# Mutating a minibinder against ribosome hibernation promoting factor

The target is bacterial ribosome hibernation promoting factor.

Target sequence: MSNNPHVINVGLTFRNVEATDAIKSYATEKITHCLEKFVHQDTEAHVVLRVEKNRQIAEVTFHLNGAHFNGKEESADLYAAIDALVDSLGHQLRKHKEKLTSHH

Starting binder sequence: SEQEEAERVLREVLTEAVLEGDEEKFKAAVEEFAKNYNPRVAELIGYKVAYGLWRAGLISDEEHRKWTRMGYRVVMAVLQ

A model of the two together, with the target as the first chain:
């Protein structure tokens, strides 16, 4: 349960991949968990999960604190792609937060 | 129903497997359910077990990822 008072809505788009309840829940929960540490307002994130030949791809876009964020990761399986995406976003968000606190 | 009882049993077996660290028990249970009932339901139950244990603080984020992917891979092998 999060102590974050802000709503995080994750919109999912599936292309050439079956939209199972498990994948929907996994992506939503992992992205929400990542974002909730950093948001200061109600936030929408748009996630695309797709398969291109043997490439399984997870992409995300959202705005946070006046900045645009995006990520794209691929892997041998879609769950692994989502995990990589979450790790990449976490890195980007921490780096952005550090810039804000450096008092430019 | 028979499937509802099998789902309950699967949740119990998978929970035990995760807490014991028994990967072969986990895979075998997912595979058996997937072959006898519904592979996508097996995938969902595997996800829910790992997620619930992670939310309860009983397994790490890395373990949560491992068990979720394991269930998925077993199901995909059954479906091919």
């Amino acid at each position: 349960m999060s102590n974050n008072p802000h709503v995080i809505n994750v919109g999912l788009t599936f292309r050439n991949v079956e939209a199972t309840d498990a994948i929907k829940s996994y992506a939503t929960e992992k992205i929400t968990h990542c974002l909730e540490k950093f948001v200061h307002q109600d936030t929408e994130a748009h996630v695309v999960l797709r398969v291109e030949k043997n490439r399984q791809i997870a992409e995300v876009t959202f705005h946070l604190n006046g900045a645009h964020f995006n990520g794209k990761e691929e892997s041998a399986d879609l769950y692994a792609a989502i995990d990589a995406l979450v790790d990449s976003l976490g890195h980007q968000l921490r780096k952005h937060k550090e810039k804000l606190t450096s008092h430019h | 129903s028979e499937q509802e009882e099998a789902e309950r049993v699967l949740r119990e077996v998978l929970t035990e497997a995760v807490l014991e660290g028994d990967e072969e028990k986990f895979k075998a249970a997912v595979e058996e359910f997937a072959k006898n009932y519904n592979p996508r339901v097996a995938e969902l139950i595997g996800y829910k077990v790992a997620y619930g244990l992670w939310r309860a603080g009983l397994i790490s984020d890395e373990e949560h990822r491992k068990w979720t992917r394991m269930g998925y891979r077993v199901v995909m092998a059954v479906l091919q």

All structures and binding outcomes here are computed predictions, and none is measured in an experiment.

## 1. W54N/R55M/R69W

Binder W54 rests against target H33, and binder R55 grazes target M1. Binder R69 lies against target Y79 and A80 and forms a salt bridge with D83. For this variant, the predicted affinity declines sharply.

No reliable binding pose emerges. Losing an aromatic contact, a charge pair or both may be responsible. The starting design remains the incumbent, the best so far and the basis for further mutations.

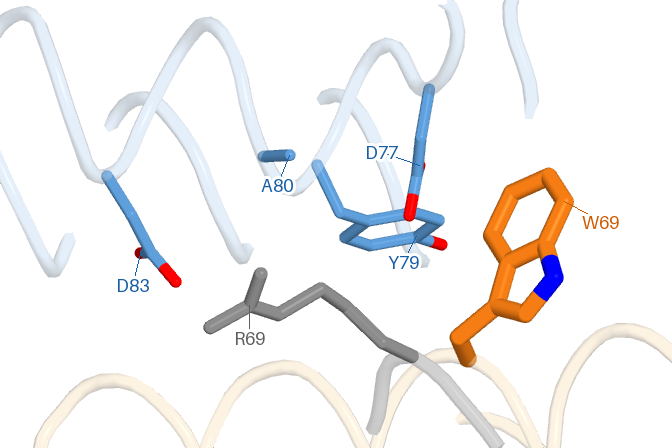
R69W near target D77, Y79, A80 and D83, with the old side chain gray, the new one orange and target residues blue. These views use one predicted model apiece and draw its polar contacts as dashes; the text goes by what most predictions agree on, which may be fewer bonds.

## 2. R40D/H64E

Binder R40 pairs with target E18 and touches T20, while binder H64 hydrogen-bonds to target K30. In the presence of R40D/H64E, predicted binding appears diminished.

The pose is uncertain, and the mutations are dropped. Aspartate may be repelled by the target's acidic E18, though its effect cannot be separated from that of H64E.

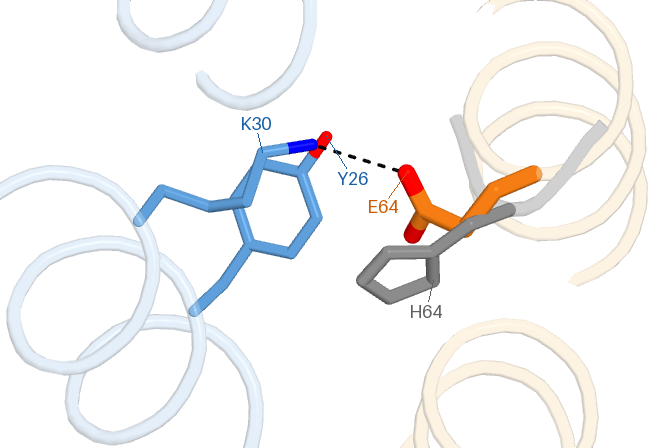
H64E beside target Y26 and K30.

## 3. R69A/Y72W

On helix 4, binder R69 pairs with target D83, and binder Y72 leans on target D77 and Y79. After R69A/Y72W, the computed affinity is much lower.

The binder cannot be placed with confidence. Alanine cannot form a salt bridge, and tryptophan may be too bulky for the tyrosine's place.

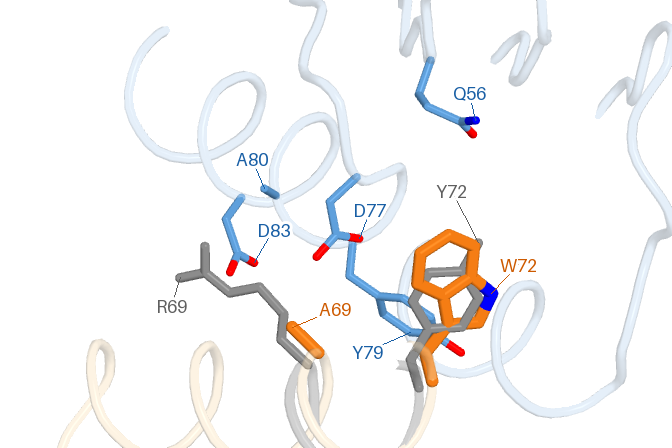
R69A/Y72W with target D77, Y79, A80 and D83.

## 4. D61I/R65I/Y72K

Binder D61 pairs with target K30. Binder R65 lies near that same lysine but bridges to target D83 and D87, and binder Y72 touches target D77 and Y79. In this model, the mutations appear to leave the binder far worse at binding.

No dependable pose results. The isoleucines probably leave charged target residues without partners, and burying unpaired charges is costly.

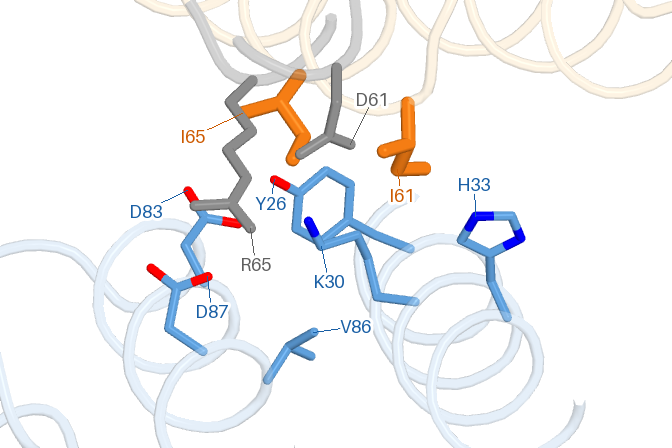
D61I/R65I near target K30, D83 and D87.

## 5. R65F/T68I

Binder R65 pairs with target D83 and D87, while binder T68 nestles against target Y26 and Y79. According to the prediction, this variant binds much worse than the incumbent.

Its placement is unresolved. Phenylalanine cannot balance the aspartates' charge, and isoleucine may crowd the tyrosines.

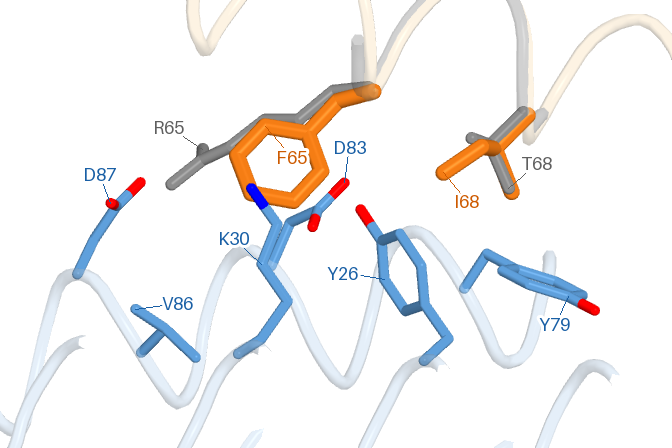
R65F/T68I laid onto the earlier design's pose, with target Y26, Y79, D83 and D87.

## 6. R40K/Y47F/D61E

Binder R40 contacts target E18 and T20, binder Y47 lies against target S25 and Y26, and binder D61 pairs with target K30. With these mutations, the direction of predicted binding is steeply upward, and the design becomes the incumbent.

The binder's K40 and E61 keep their salt bridges, and F47 keeps the tyrosine's neighbours. Binder E43 gains packing against target Y79, as does binder H64 against target Y26. Removing a hydroxyl or lengthening the acid may let the helices settle more closely, but no single mutation can take the credit.

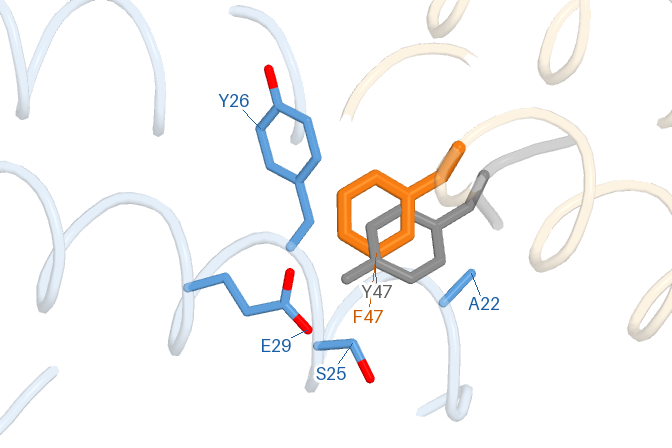
Y47F with target A22, S25, Y26 and E29.

## 7. K40V/R69W

Binder K40 pairs with target E18, while binder R69 touches target A80 and pairs with D83. For the K40V/R69W variant, the modelled affinity falls a long way.

There is no trustworthy pose. Neither replacement is charged, and the earlier losses involving binder R69 cast suspicion on removing its bridge.

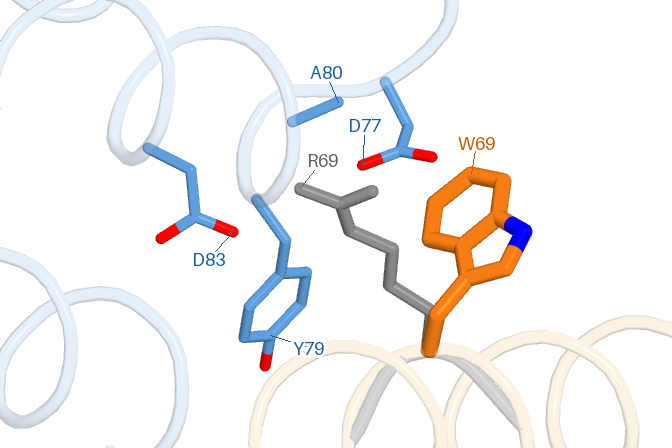
R69W laid onto the earlier design's pose, near target A80 and D83.

## 8. L44K/K48I

On helix 3, binder L44 covers target D21 and A22, and binder K48 pairs with target E29. With L44K/K48I present, predicted binding appears greatly diminished.

The new contacts cannot be assigned. Lysine might seem to suit target D21, but it may cover the methyl group of A22 less well than leucine does. K48I also removes a charge pair.

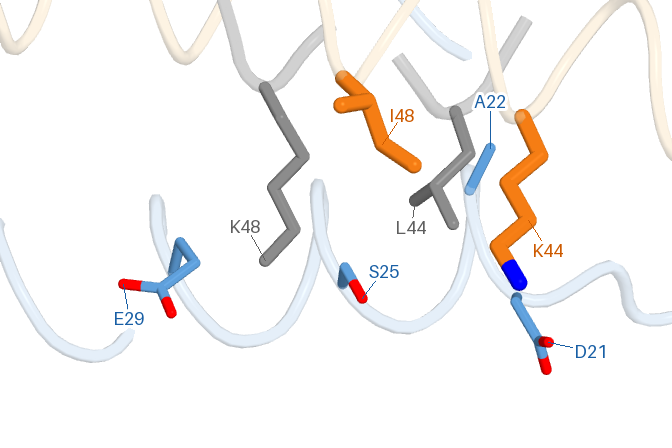
L44K/K48I with target D21, A22, S25 and E29.

## 9. F47Y/R69L

Binder F47 sits against target S25 and Y26, and binder R69 contacts target A80 and D83. After F47Y/R69L, the expected affinity is far lower.

No clear pose is found. The starting design accommodates tyrosine at 47, so leucine's inability to pair with target D83 is a plausible cause, although the restored hydroxyl may contribute.

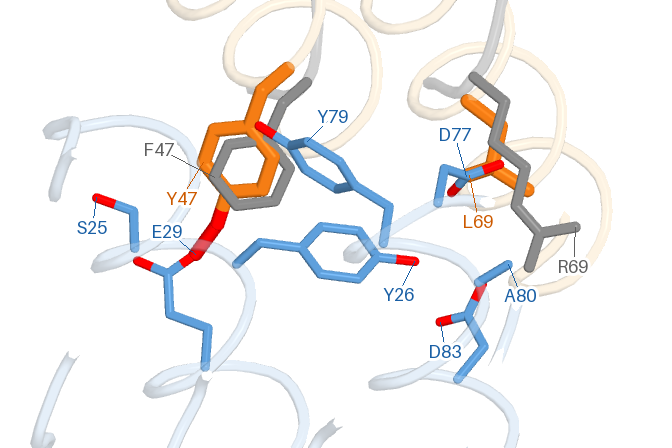
F47Y/R69L with target S25, Y26, A80 and D83.

## 10. E43W/K48A

Binder E43 touches target A22 and Y79, hydrogen-bonding to the latter, and binder K48 pairs with target E29. In this model, E43W/K48A appears to leave the binder much less able to bind.

The arrangement of the complex is in doubt. Both polar interactions are presumably lost, and tryptophan may not fit where glutamate does.

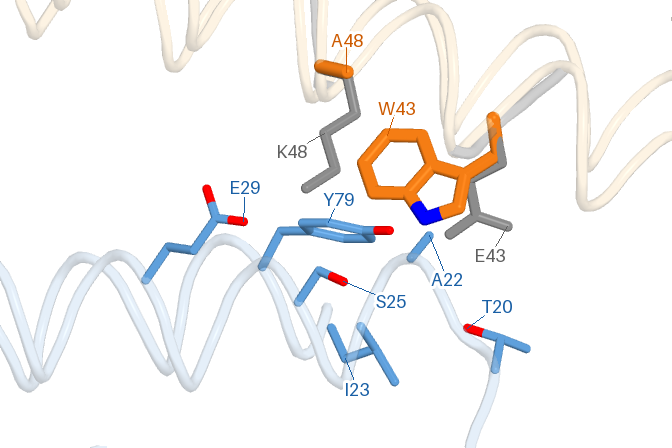
E43W/K48A laid onto the earlier design's pose, with target A22, E29 and Y79.

## 11. F47M/Y51L

Binder F47 contacts target S25 and Y26, and binder Y51, one turn along helix 3, rests on target E29. The prediction has this variant binding far better than the incumbent, which it replaces.

Binder M47 reaches target A22 as well as S25 and Y26, while binder L51 stays against target E29. Binder R55 gains a salt bridge to that glutamate, and binder H64 now presses against target K30. Exchanging rigid rings for slimmer aliphatic chains may allow a closer fit.

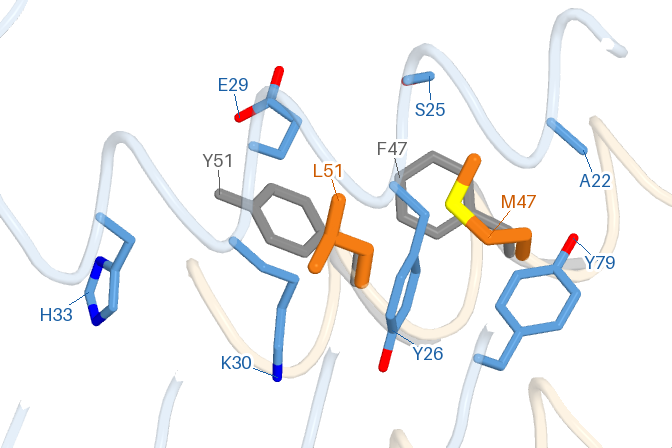
F47M/Y51L with target A22, S25, Y26 and E29.

## 12. L51R/R55H/R69W

Binder L51 touches target E29, binder R55 pairs with it, and binder R69 pairs with target D83. Under these mutations, predicted binding moves sharply downward.

No convincing pose appears. An arginine near target E29 looks attractive, but any benefit seems outweighed by the loss of the leucine or the existing salt bridges.

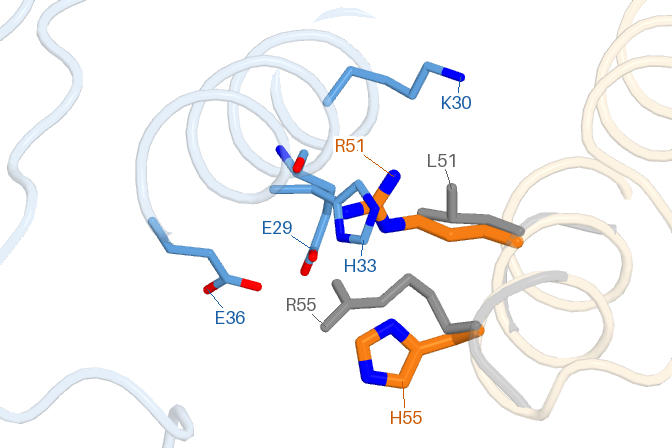
L51R/R55H laid onto the earlier design's pose, near target E29, K30, H33 and E36.

## 13. L44Q/E61D/R69E

Binder L44 covers target D21 and A22. Binder E61 pairs with target K30 while lying near the like-charged D87, and binder R69 pairs with target D83. For this variant, the predicted affinity declines steeply.

The pose is unreliable. Repulsion between binder E69 and target D83 is a likely contributor, perhaps compounded by a more polar residue at 44 and a shorter reach at 61.

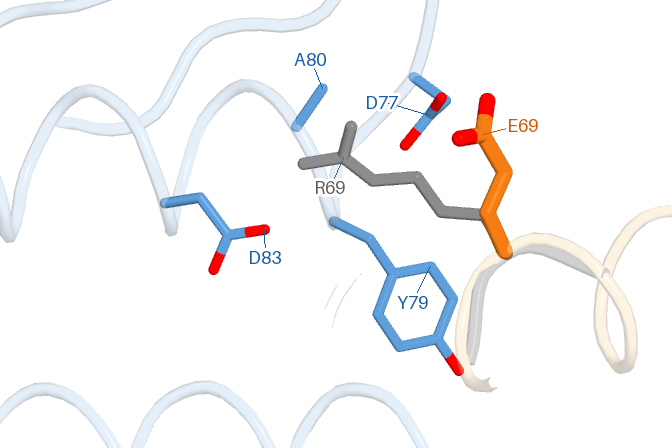
R69E laid onto the earlier design's pose, with target D77, A80 and D83.

## 14. K40R/H64Q

Binder K40 pairs with target E18. Binder H64 lies against target Y26 and K30 and hydrogen-bonds to the lysine. In the presence of K40R/H64Q, predicted binding appears enhanced, making this the incumbent.

Binder R40 keeps the bridge and regains target T20, while binder Q64 hydrogen-bonds to both target Y26 and K30. Binder L51 and Y72 pick up target Y26 and D77 respectively, although binder M47 loses target S25. Glutamine's flexible amide, both donor and acceptor, may explain the gain, but its effect is not isolated.

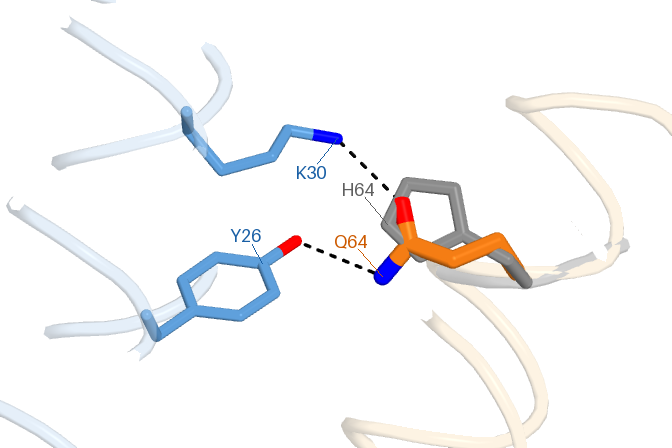
H64Q beside target Y26 and K30.

## 15. M47S/K48L/R65F

Binder M47 contacts target A22 and Y26, binder K48 just brushes target S25, and binder R65 bridges to target D83 and D87. After these mutations, the computed affinity is much lower.

Binder S47 scarcely reaches the methionine's partners, and L48 stays marginal. Binder F65 rests on target A80 and D83 without salt bridges. Binder Q64 loses its packing against target Y26, while binder R69 gains a bridge to target D77. That gain apparently cannot offset the lost packing and charge pairs.

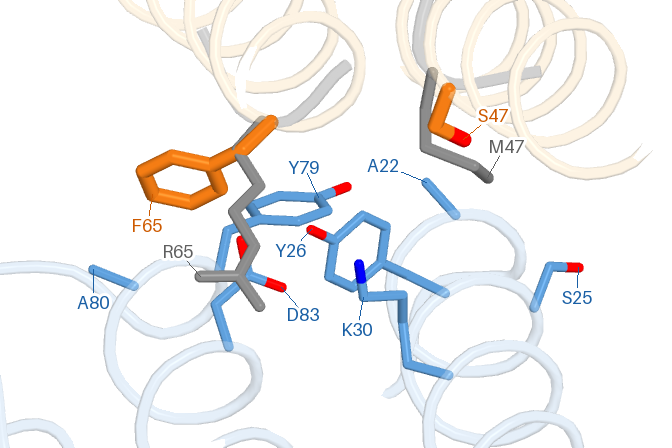
M47S/R65F with target A22, Y26, A80 and D83.

## 16. E43D/R55K/Y72T

Binder E43 and Y72 both contact target Y79, and binder R55 pairs with target E29. In this model, the mutations appear to make a far weaker binder.

Binder D43 and T72 make no lasting target contact, binder K55 only grazes target E36, and binder Q64 no longer lies snugly against target Y26. Two of the mutations preserve charge but all shorten the side chain, suggesting that reach matters, particularly around target Y79.

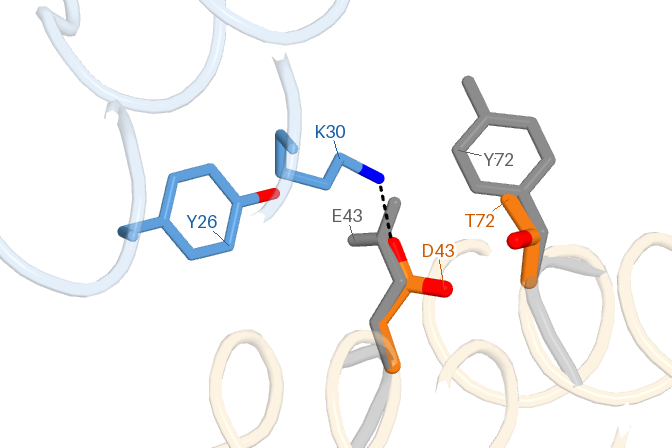
E43D/Y72T with the old binder laid onto the new pose, showing target Y26 and K30.

## 17. Q64D/T68H

Binder Q64 hydrogen-bonds to target Y26 and K30, and binder T68 sits against target Y26 and Y79. According to the prediction, this variant binds far worse than the incumbent.

The binder adopts a different pose. Its D64 hydrogen-bonds to target H33 and pairs with K37, while its H68 also touches target H33. A short acid and a larger ring may fit poorly beside the target's tyrosines, displacing the binder.

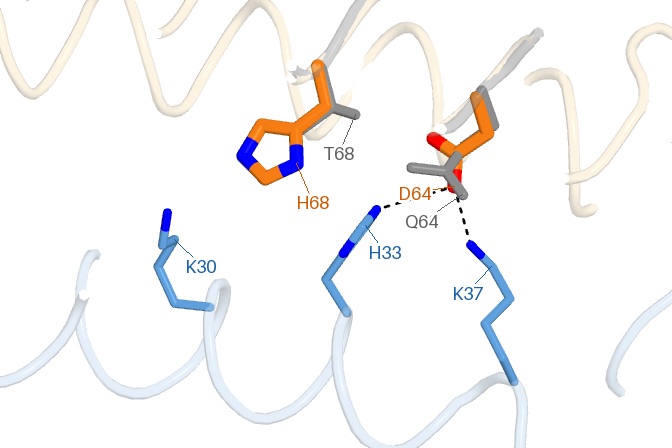
Q64D/T68H with the old binder laid onto the new pose, showing target K30, H33 and K37.

## 18. R40G/R55N

Binder R40 pairs with target E18 and touches T20, and binder R55 pairs with target E29. With R40G/R55N, predicted binding shows little movement in either direction, and the incumbent stays.

Binder G40 has no persistent contact, binder N55 merely skims target H33, and binder M47 regains target S25. Both salt bridges vanish at little apparent cost, which suggests that they are dispensable here.

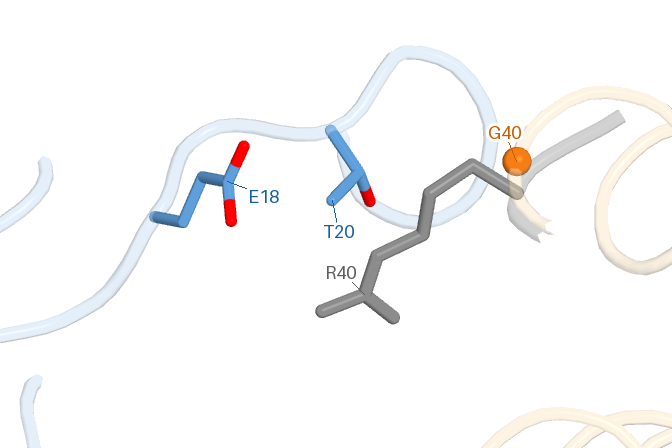
R40G near target E18 and T20.

## 19. R40N/E43L/R65P

Binder R40 contacts target E18 and T20, binder E43 hydrogen-bonds to target Y79, and binder R65 bridges to target D83 and D87. For this variant, the predicted affinity drops heavily, and it is discarded.

No credible pose emerges. Since position 40 tolerates glycine, the other mutations are the likelier causes: both remove polar interactions, and proline may also distort helix 4.

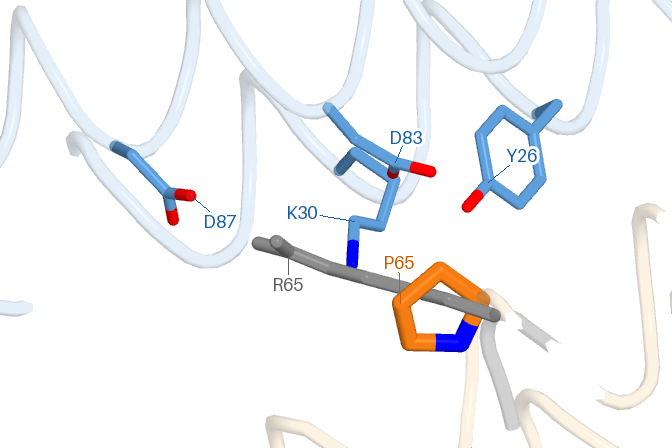
R65P with target Y26, K30, D83 and D87.

## The final design

The best overall is design 14, which differs from the start by Y47M/Y51L/D61E/H64Q. It is predicted to bind far better than the starting design, with a confidently modelled interface.

Final binder sequence: SEQEEAERVLREVLTEAVLEGDEEKFKAAVEEFAKNYNPRVAELIGMKVALGLWRAGLISEEEQRKWTRMGYRVVMAVLQ

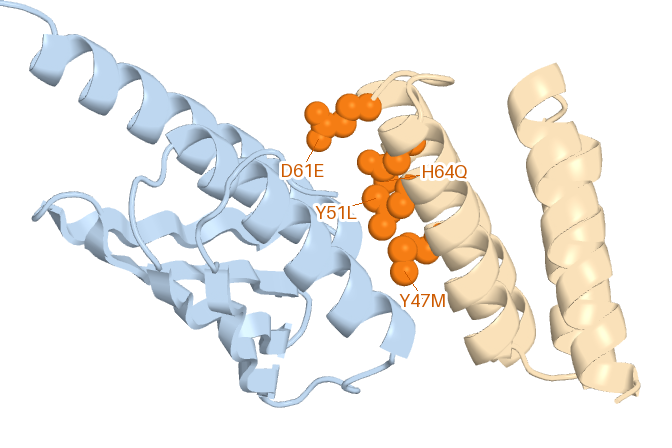
The final complex, with the target pale blue, the binder pale orange and side chains that differ from the start as orange spheres.

## What this target wants from a binder

Every variant combines mutations, so preferences at single positions are inferences. On binder helix 3, the predictions favor aliphatic side chains at L44, M47 and L51, over the target surface around A22, Y26 and E29. They also favor keeping binder E43, long enough to hydrogen-bond to target Y79, and perhaps binder W54 against target K30 and H33.

On helix 4, they favor binder R65 and R69 facing the acidic patch of target D83 and D87. Binder E61 supplies an acid for target K30, and binder Q64 a neutral amide for target Y26 and K30. The binder's compact T68 and aromatic Y72 complete the packing around target Y79. The salt bridges from binder positions 40 and 55 appear optional.

The predictions disfavor designs that remove the binder's positive charge at 65 or 69, put polar residues at 44 or a tiny one at 47, introduce an acid at 64, enlarge 68, or shorten 43 and 72.